Researcher: Which surface of the target does this binder cover?

Modeller: A mostly helical patch on peptide-methionine (S)-S-oxide reductase from Selenomonadaceae, where exposed hydrophobic side chains lie between acidic and polar ones. All structures and binding changes here are computed predictions, not observations.

Researcher: The target sequence is: MHKRICLSGADMYELEEVFKEWRGIISVRTGYINAAPNAAHDDVATGTAGGRMGVEICYDPKKIDISQLLDLHFAVVTPYSIDGQGYVRGSMYRAGIFYESAEDEPQIALYLTFLAGKGRCPATGEHLTLNDPNSSAAARRVLHATMERLTSFQPAADEHQGYLSRHPETETYIDLARLRALVKL

The starting 71-residue minibinder is: MKKSISKEDLRRIAAEASKHSGGVTEEMKKILIRLLEKLLEANPDQFTAEEVERIFEELIRWYMKYERRFQ

Structure prediction before any mutation:
Amino acid sequence: MHKRICLSGADMYELEEVFKEWRGIISVRTGYINAAPNAAHDDVATGTAGGRMGVEICYDPKKIDISQLLDLHFAVVTPYSIDGQGYVRGSMYRAGIFYESAEDEPQIALYLTFLAGKGRCPATGEHLTLNDPNSSAAARRVLHATMERLTSFQPAADEHQGYLSRHPETETYIDLARLRALVKL
Amino acid sequence: MKKSISKEDLRRIAAEASKHSGGVTEEMKKILIRLLEKLLEANPDQFTAEEVERIFEELIRWYMKYERRFQ
Repeated sequence: MHKRICLSGADMYELEEVFKEWRGIISVRTGYINAAPNAAHDDVATGTAGGRMGVEICYDPKKIDISQLLDLHFAVVTPYSIDGQGYVRGSMYRAGIFYESAEDEPQIALYLTFLAGKGRCPATGEHLTLNDPNSSAAARRVLHATMERLTSFQPAADEHQGYLSRHPETETYIDLARLRALVKL
Repeated sequence: MKKSISKEDLRRIAAEASKHSGGVTEEMKKILIRLLEKLLEANPDQFTAEEVERIFEELIRWYMKYERRFQ
């Protein structure tokens, strides 16, 4: 039986590549999370439709769990920025965890409690993200990442799926090779 | 079928779930209990005692796994 989670907090094309090709991840799609029904890309990108831009992840809970998915996410997404992540800015990029099942709430809340208290990435044991230019072991940080019930996911148009695979010349903020060398699931 | 779980029930479930977890402090147990209280408060009558115990055991396993990474 497969489960679904949606995650926001960076460029959705880059997040798509972060979550591809891990044991237990069935599919990844880019799209619009908890936005108004039938929202267009520009409506979410301007904040008009509400919601976030990010990825829908379908996974096999026998092979990968929610904490491992969050390990990947927060290795590349800062939970301490209100709406800036690498090169992107806006409320649609705020770090968010959107879950379907109430039984997942305690695990997600515990994870966020550790992020707020430890100031270290659970996956690497060092800074909270590999790509956070403001990471500092000495800096106190306020947690801005949120957890919300998933109410809707609207997949982006086909041209927004697999975008970086089809456009390898695109400059990216996230260093995927470094991520795969450092994160163990 | 009763799915209402009291604070006393949660303490009993926490004690049973943590029998094999010698590294979990009382402070951490209180945090875990509060998380489950919030779950039950937001979702009344949706979980059995067995389901809550299973969730508690999963939280303890995660905590023990990640605690070692911060030592």

Binder Tyr66 hydrogen-bonds to target Asp71 and touches Pro122, while binder Asn43, Lys65 and Glu67 make little contact. How would binding shift with Asn43Tyr, Lys65Arg, Tyr66Leu and Glu67Asp?

Modeller: It is predicted to stay about level, so the start remains the running best. Tyr43 hydrogen-bonds to target Glu105 and Arg149, Arg65 pairs with target Asp65, and Leu66 and Asp67 reach target Phe114. The binder shifts and loses packing elsewhere, perhaps cancelling these gains.

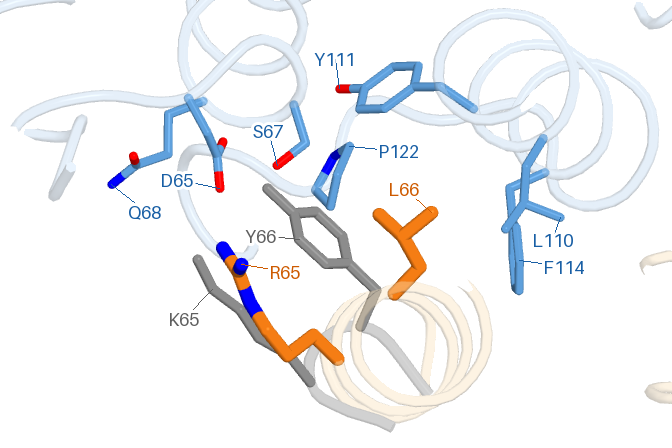
Tyr66Leu and Lys65Arg, old side chains gray and new orange, with target Asp65, Leu110 and Phe114 in blue. Throughout, dashed lines are the polar contacts of just the one model drawn; a bond that most other predictions lack is treated as absent in the text.

Researcher: In the binder's third helix, Lys65 grazes target Gln68 and Glu67 has no steady partner. Do Lys65Met and Glu67Asp reduce binding?

Modeller: Yes, predicted binding falls sharply, and no reliable pose emerges. Methionine may suit this polar edge poorly, but neither substitution is tested alone.

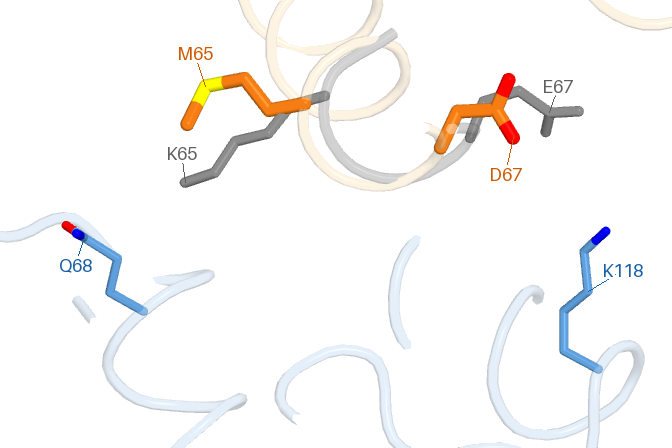
Glu67Asp and Lys65Met laid onto the earlier pose, near target Gln68 and Lys118.

Researcher: Binder Arg69 forms a salt bridge with target Asp71 and hydrogen-bonds to the target's Pro122 backbone. With Arg69Ile, would the binder hold more firmly?

Modeller: Yes, more firmly in the prediction, making this the running best. Ile69 rests against target Pro122 and the binder shifts, bringing its Tyr63 onto target Leu110 and its Lys65 to target Ser67. Exposed salt bridges compete with water, so nonpolar packing may be worth more here.

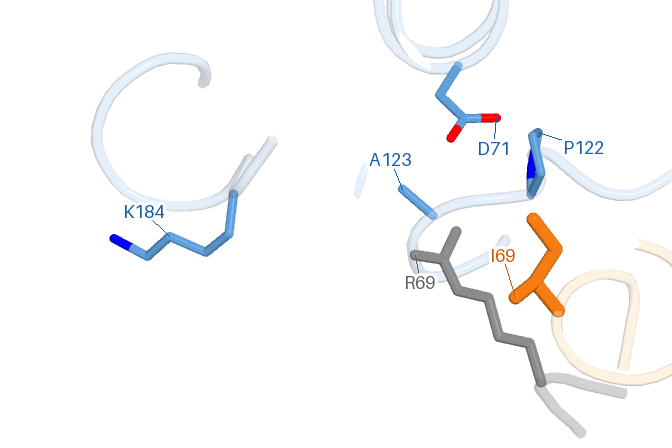
Arg69Ile with target Asp71 and Pro122.

Researcher: Binder Leu36 touches target Pro106, Lys65 and Ile69 have those new contacts, and binder Phe70 nestles among target Tyr111, Phe114 and Leu115. Are Leu36Trp, Lys65Leu, Ile69Trp and Phe70Glu deleterious?

Modeller: Yes, severely so in the prediction, leaving the binder's placement uncertain. A charge in a hydrophobic site or crowding by the tryptophans could be responsible.

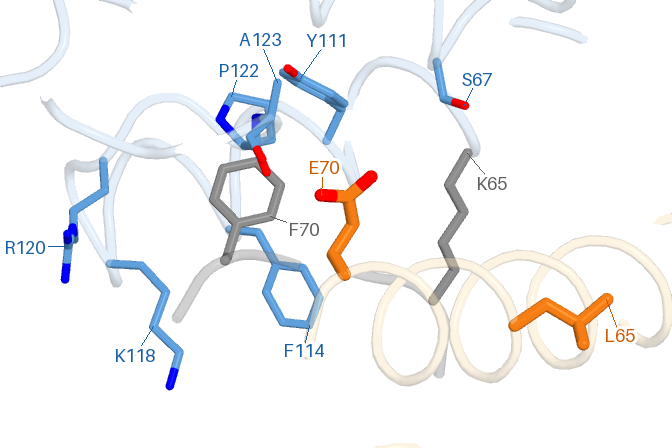
Phe70Glu and Lys65Leu laid onto the earlier pose, near target Ser67, Tyr111 and Phe114.

Researcher: Phe47, in a binder loop, lies against target Ala102 and Glu103. Would Phe47Leu strengthen the grip?

Modeller: No, the modelled grip weakens greatly. Leu47 only brushes target Glu103. Leucine is still hydrophobic, so the ring's reach and broad face probably matter.

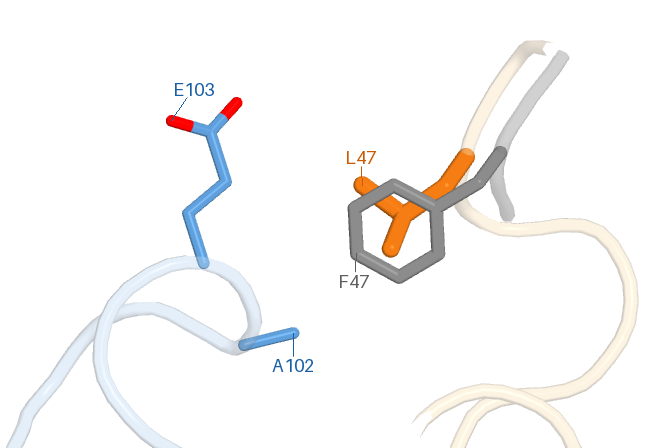
Phe47Leu with target Ala102 and Glu103.

Researcher: Binder Lys65 hydrogen-bonds to target Ser67, and Tyr66 now contacts target Ser67, Leu110, Tyr111 and Phe114. Is binding better or worse after Lys65Arg and Tyr66Leu?

Modeller: Better, by prediction, and both join the running best. Arg65 keeps the hydrogen bond and adds a salt bridge to target Asp71, while Leu66 covers target Leu110, Tyr111 and Phe114. The pair plausibly matches charge to the rim and hydrocarbon to the centre.

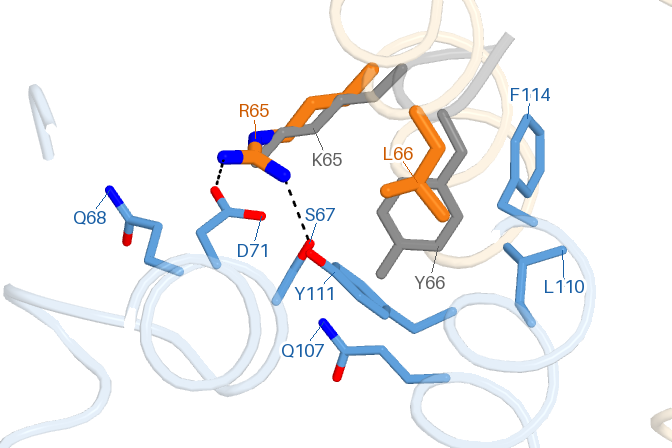
Tyr66Leu and Lys65Arg with target Ser67, Asp71, Leu110 and Phe114.

Researcher: Binder Asn43 hydrogen-bonds to target Glu105, Phe47 covers target Ala102 and Glu103, and binder Ala42 and Ile55 make glancing contact. How would binding shift with Ala42Ile, Asn43Gln, Phe47His and Ile55Val?

Modeller: It is expected to weaken greatly, with no dependable pose. Losing the binder's Phe47 is a plausible cause, given the leucine result, though the other substitutions may contribute.

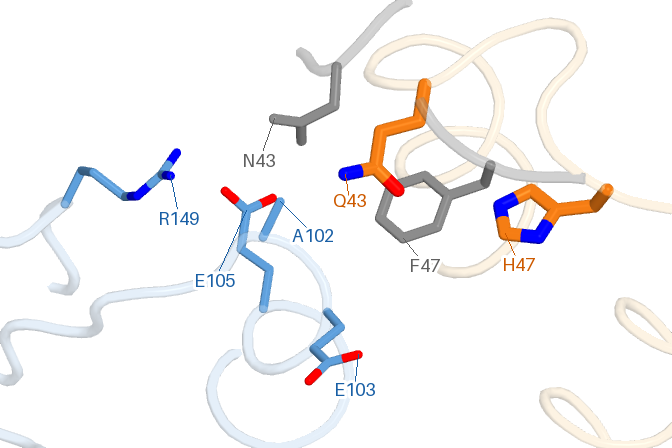
Asn43Gln and Phe47His with target Ala102, Glu103 and Glu105.

Researcher: Binder Ala42 and Asn43 sit by target Glu105, Glu67 touches target Phe114, and Ile69 now meets target Cys121. Do Ala42Leu, Asn43Ser, Glu67Asp and Ile69Leu reduce binding?

Modeller: Yes, computed binding drops steeply. Leu42 adds little, Asp67 keeps its contact, and Leu69 meets target Pro122. Ser43 loses the hydrogen bond to target Glu105, which binder Leu39 also leaves, so that end may loosen.

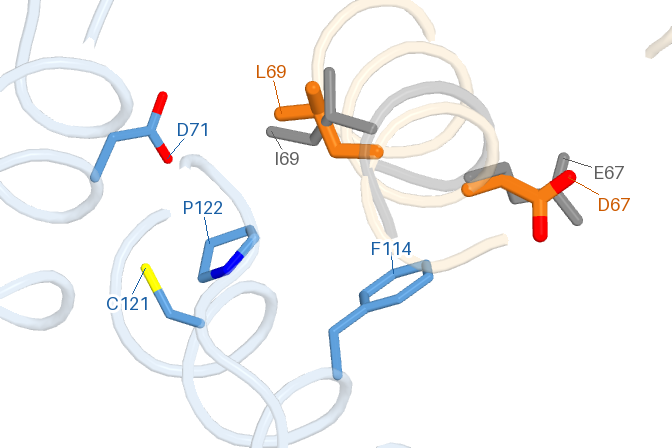
Ile69Leu and Glu67Asp with target Phe114, Cys121 and Pro122.

Researcher: Binder Asn43 bonds to target Glu105, and Arg65 to target Ser67 and Asp71. With Asn43Tyr and Arg65His, would the hold be firmer?

Modeller: No, the predicted hold is less firm. Tyr43 hydrogen-bonds to target Glu105 and Arg149, but His65 scarcely reaches target Ser67 and loses the salt bridge. Histidine is shorter and mostly uncharged, which probably outweighs any benefit from the tyrosine.

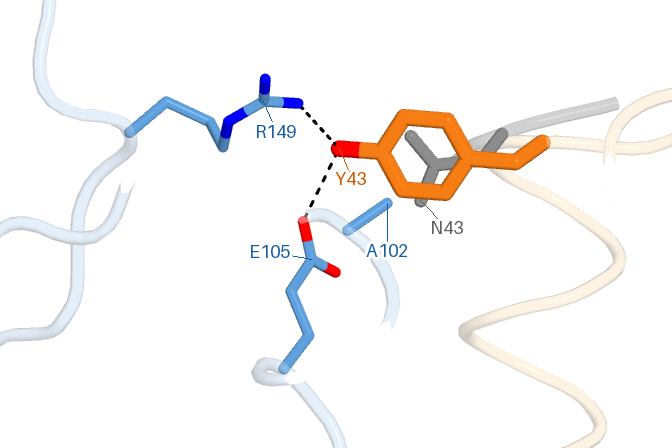
Asn43Tyr with target Ala102, Glu105 and Arg149.

Researcher: Binder Trp62 lies against target Asp65, Ser67 and Gln107. Asn43 still meets target Glu105, Glu67 meets target Phe114, and Ala14, in the binder's first helix, has no steady contact. Are Ala14Val, Asn43Tyr, Trp62Gln and Glu67Asp deleterious?

Modeller: No, they are predicted to be advantageous, and all enter the running best. Gln62 hydrogen-bonds to target Asp65 and Ser67, and Tyr43 to target Glu105 and Arg149. Asp67 keeps its contact, Val14 stays clear, and binder Arg61 gains a salt bridge to target Asp65. Better polar pairing at both edges may explain the gain, though no single substitution can take the credit.

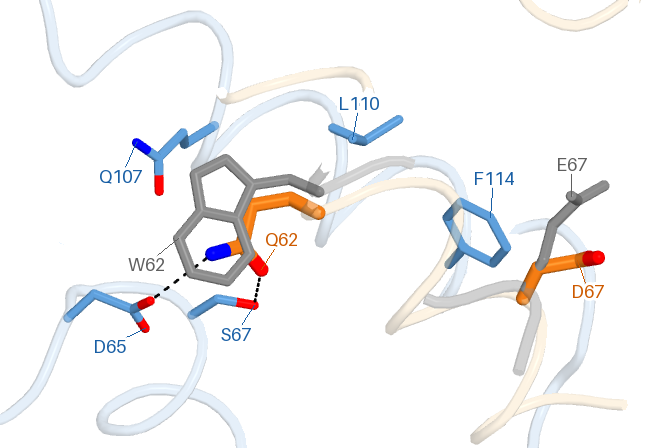
Trp62Gln and Glu67Asp with target Asp65, Ser67 and Phe114.

Researcher: Binder Leu39 touches target Ala102 and Pro106, and Leu59 touches target Pro106 and Gln107. Would Leu39Val and Leu59Ser strengthen the grip?

Modeller: No, they weaken the modelled grip. Val39 retains only target Pro106, and Ser59 makes faint contact. The smaller side chains probably leave this area underfilled.

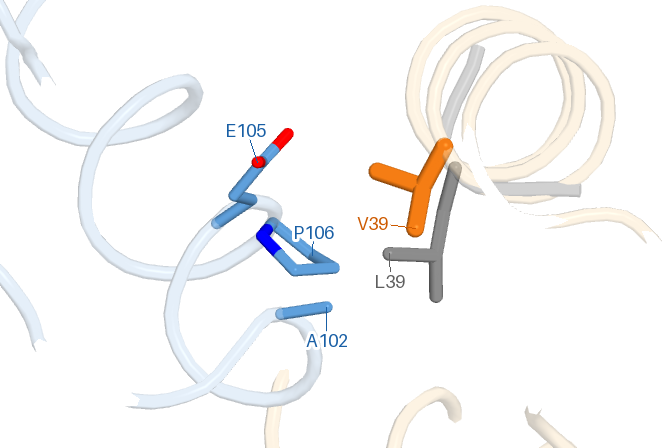
Leu39Val with target Ala102, Glu105 and Pro106.

Researcher: Binder Leu66 sits against target Leu110, Tyr111 and Phe114. Is binding better or worse after Leu66Val?

Modeller: Far worse, the prediction says. Val66 loses target Leu110, and binder Arg65 loses its backbone hydrogen bond with target Ser67. Valine's shorter reach and poorer fit in helices could both matter.

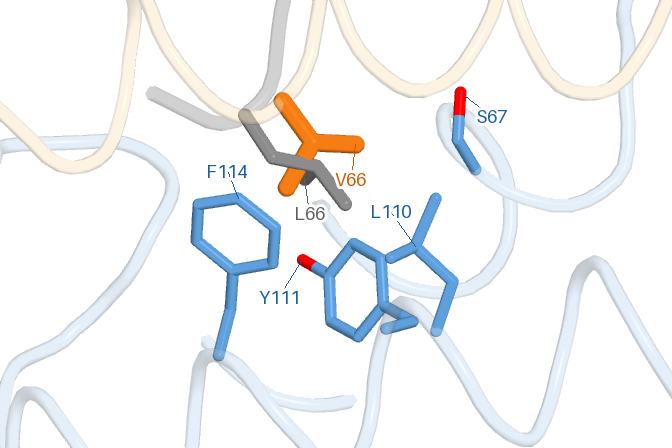
Leu66Val with target Leu110, Tyr111 and Phe114.

Researcher: Binder Arg54 pairs with target Glu103, while Glu58 sits near the like-charged target Asp65. How would binding shift with Arg54Glu and Glu58Lys?

Modeller: It is expected to hardly move, so the running best stands. Glu54 loses contact, Lys58 grazes target Gln107, and binder Gln62 gains hydrogen bonds there. The lost salt bridge may be minor, or offset by these bonds and reduced repulsion.

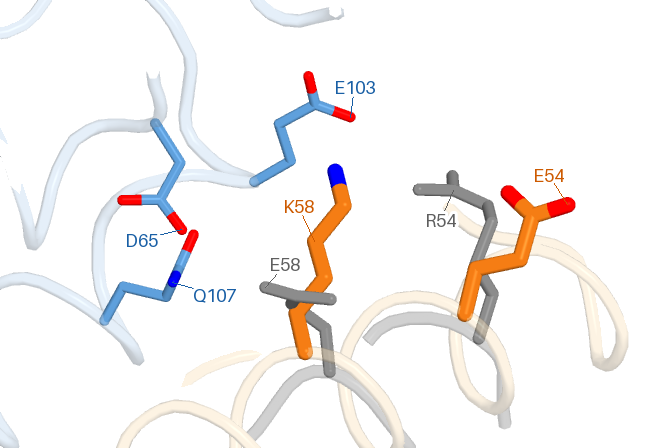
Glu58Lys and Arg54Glu with target Asp65, Glu103 and Gln107.

Researcher: Binder Leu39 and Phe47 meet target Ala102, Arg54 pairs with target Glu103, and Gln62 bonds to target Asp65 and Ser67. Do Leu39Val, Phe47Tyr, Arg54Asn and Gln62Asp reduce binding?

Modeller: Yes, by a large predicted margin. Val39 and Tyr47 lose target Ala102, Asn54 has no steady partner, and Asp62 puts negative charge beside target Asp65. Repulsion and thinner packing probably combine.

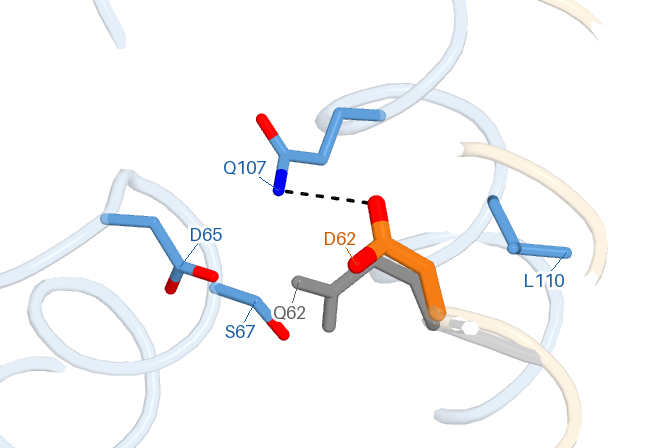
Gln62Asp with target Asp65, Ser67 and Gln107.

Researcher: Binder Arg61 forms a salt bridge with target Asp65. With Arg61Ala, would the binder hold more firmly?

Modeller: No, about as firmly in the prediction, and the substitution is not kept. Ala61 loses contact, while binder Gln62 trades its hydrogen bonds for one to the target's Gln107 backbone. The salt bridge seems dispensable, perhaps because its neighbours adjust.

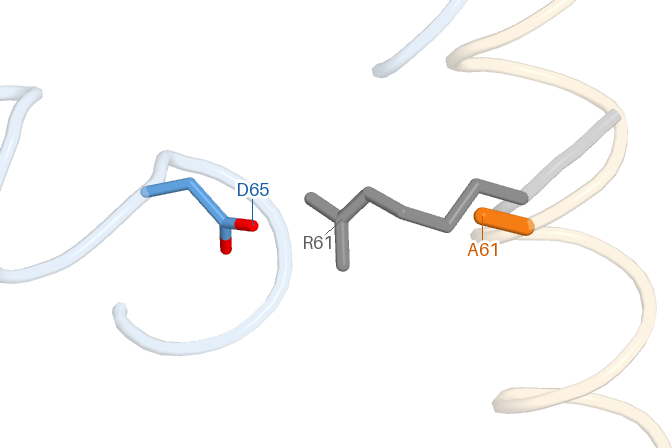
Arg61Ala with target Asp65.

Researcher: Binder Gln62 hydrogen-bonds to target Asp65 and Ser67. Is Gln62Asn deleterious?

Modeller: No, it is computed to be neutral, leaving the running best unchanged. Asn62 bonds to target Asp65 and Gln107, suggesting that either neutral amide can find partners here.

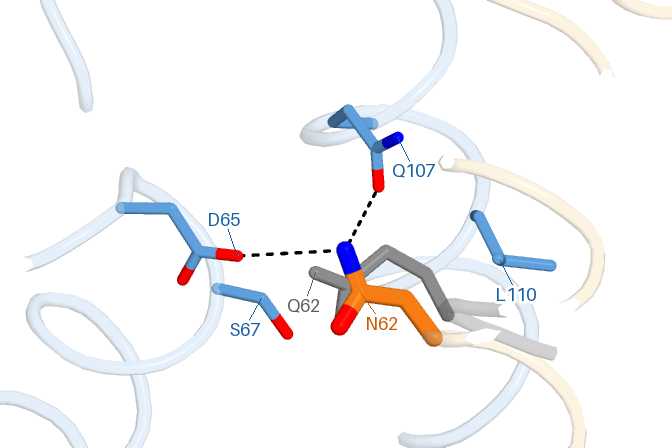
Gln62Asn with target Asp65, Ser67 and Gln107.

Researcher: Binder Leu35 and Tyr63 touch target Leu110, Phe47 covers target Ala102 and Glu103, and Gln71 makes a backbone hydrogen bond with target Arg120. Would Leu35Tyr, Phe47Met, Tyr63Asn and Gln71Glu strengthen the grip?

Modeller: No, the predicted grip is far weaker, with no trustworthy pose to show why. Disturbing several hydrophobic contacts together is a possible cause.

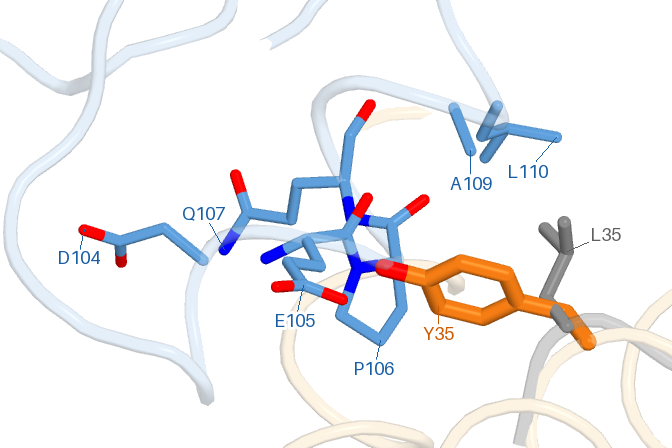
Leu35Tyr laid onto the earlier pose, near target Pro106, Ala109 and Leu110.

Researcher: Which design is best overall?

Modeller: The one carrying Ala14Val, Asn43Tyr, Trp62Gln, Lys65Arg, Tyr66Leu, Glu67Asp and Arg69Ile. It is predicted to bind far better than the start, with a confidently modelled interface.

Its sequence is: MKKSISKEDLRRIVAEASKHSGGVTEEMKKILIRLLEKLLEAYPDQFTAEEVERIFEELIRQYMRLDRIFQ

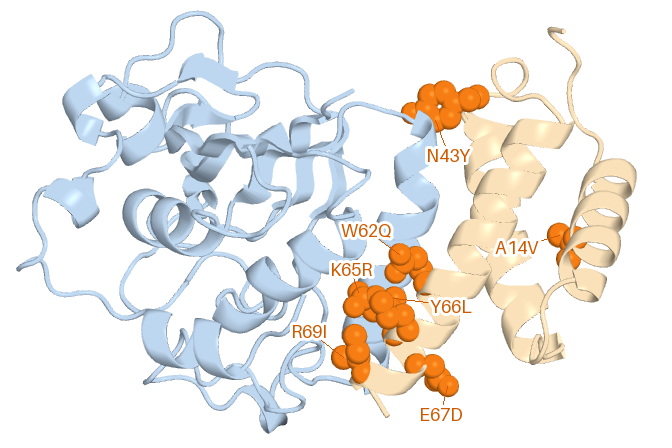
The final complex, target pale blue and binder pale orange, with side chains that differ from the start as orange spheres.

Researcher: What does this target want from a binder?

Modeller: The predictions favor hydrophobic side chains with enough reach: Phe47 against target Ala102 and Glu103, Leu66 against target Leu110, Tyr111 and Phe114, and Ile69 against target Pro122. Single substitutions support each. Evidence from grouped substitutions also favors keeping the binder's Leu39, Leu59 and Phe70.

At the polar edges, they favor Arg65 facing target Ser67 and Asp71, a neutral amide at binder position 62, and possibly Tyr43 bridging target Glu105 and Arg149. The salt bridges from binder Arg54 and Arg61 appear optional. They argue against shrinking the binder's Phe47 or Leu66 and, less certainly, against removing its positive charge at 65 or placing acids at 62 or 70.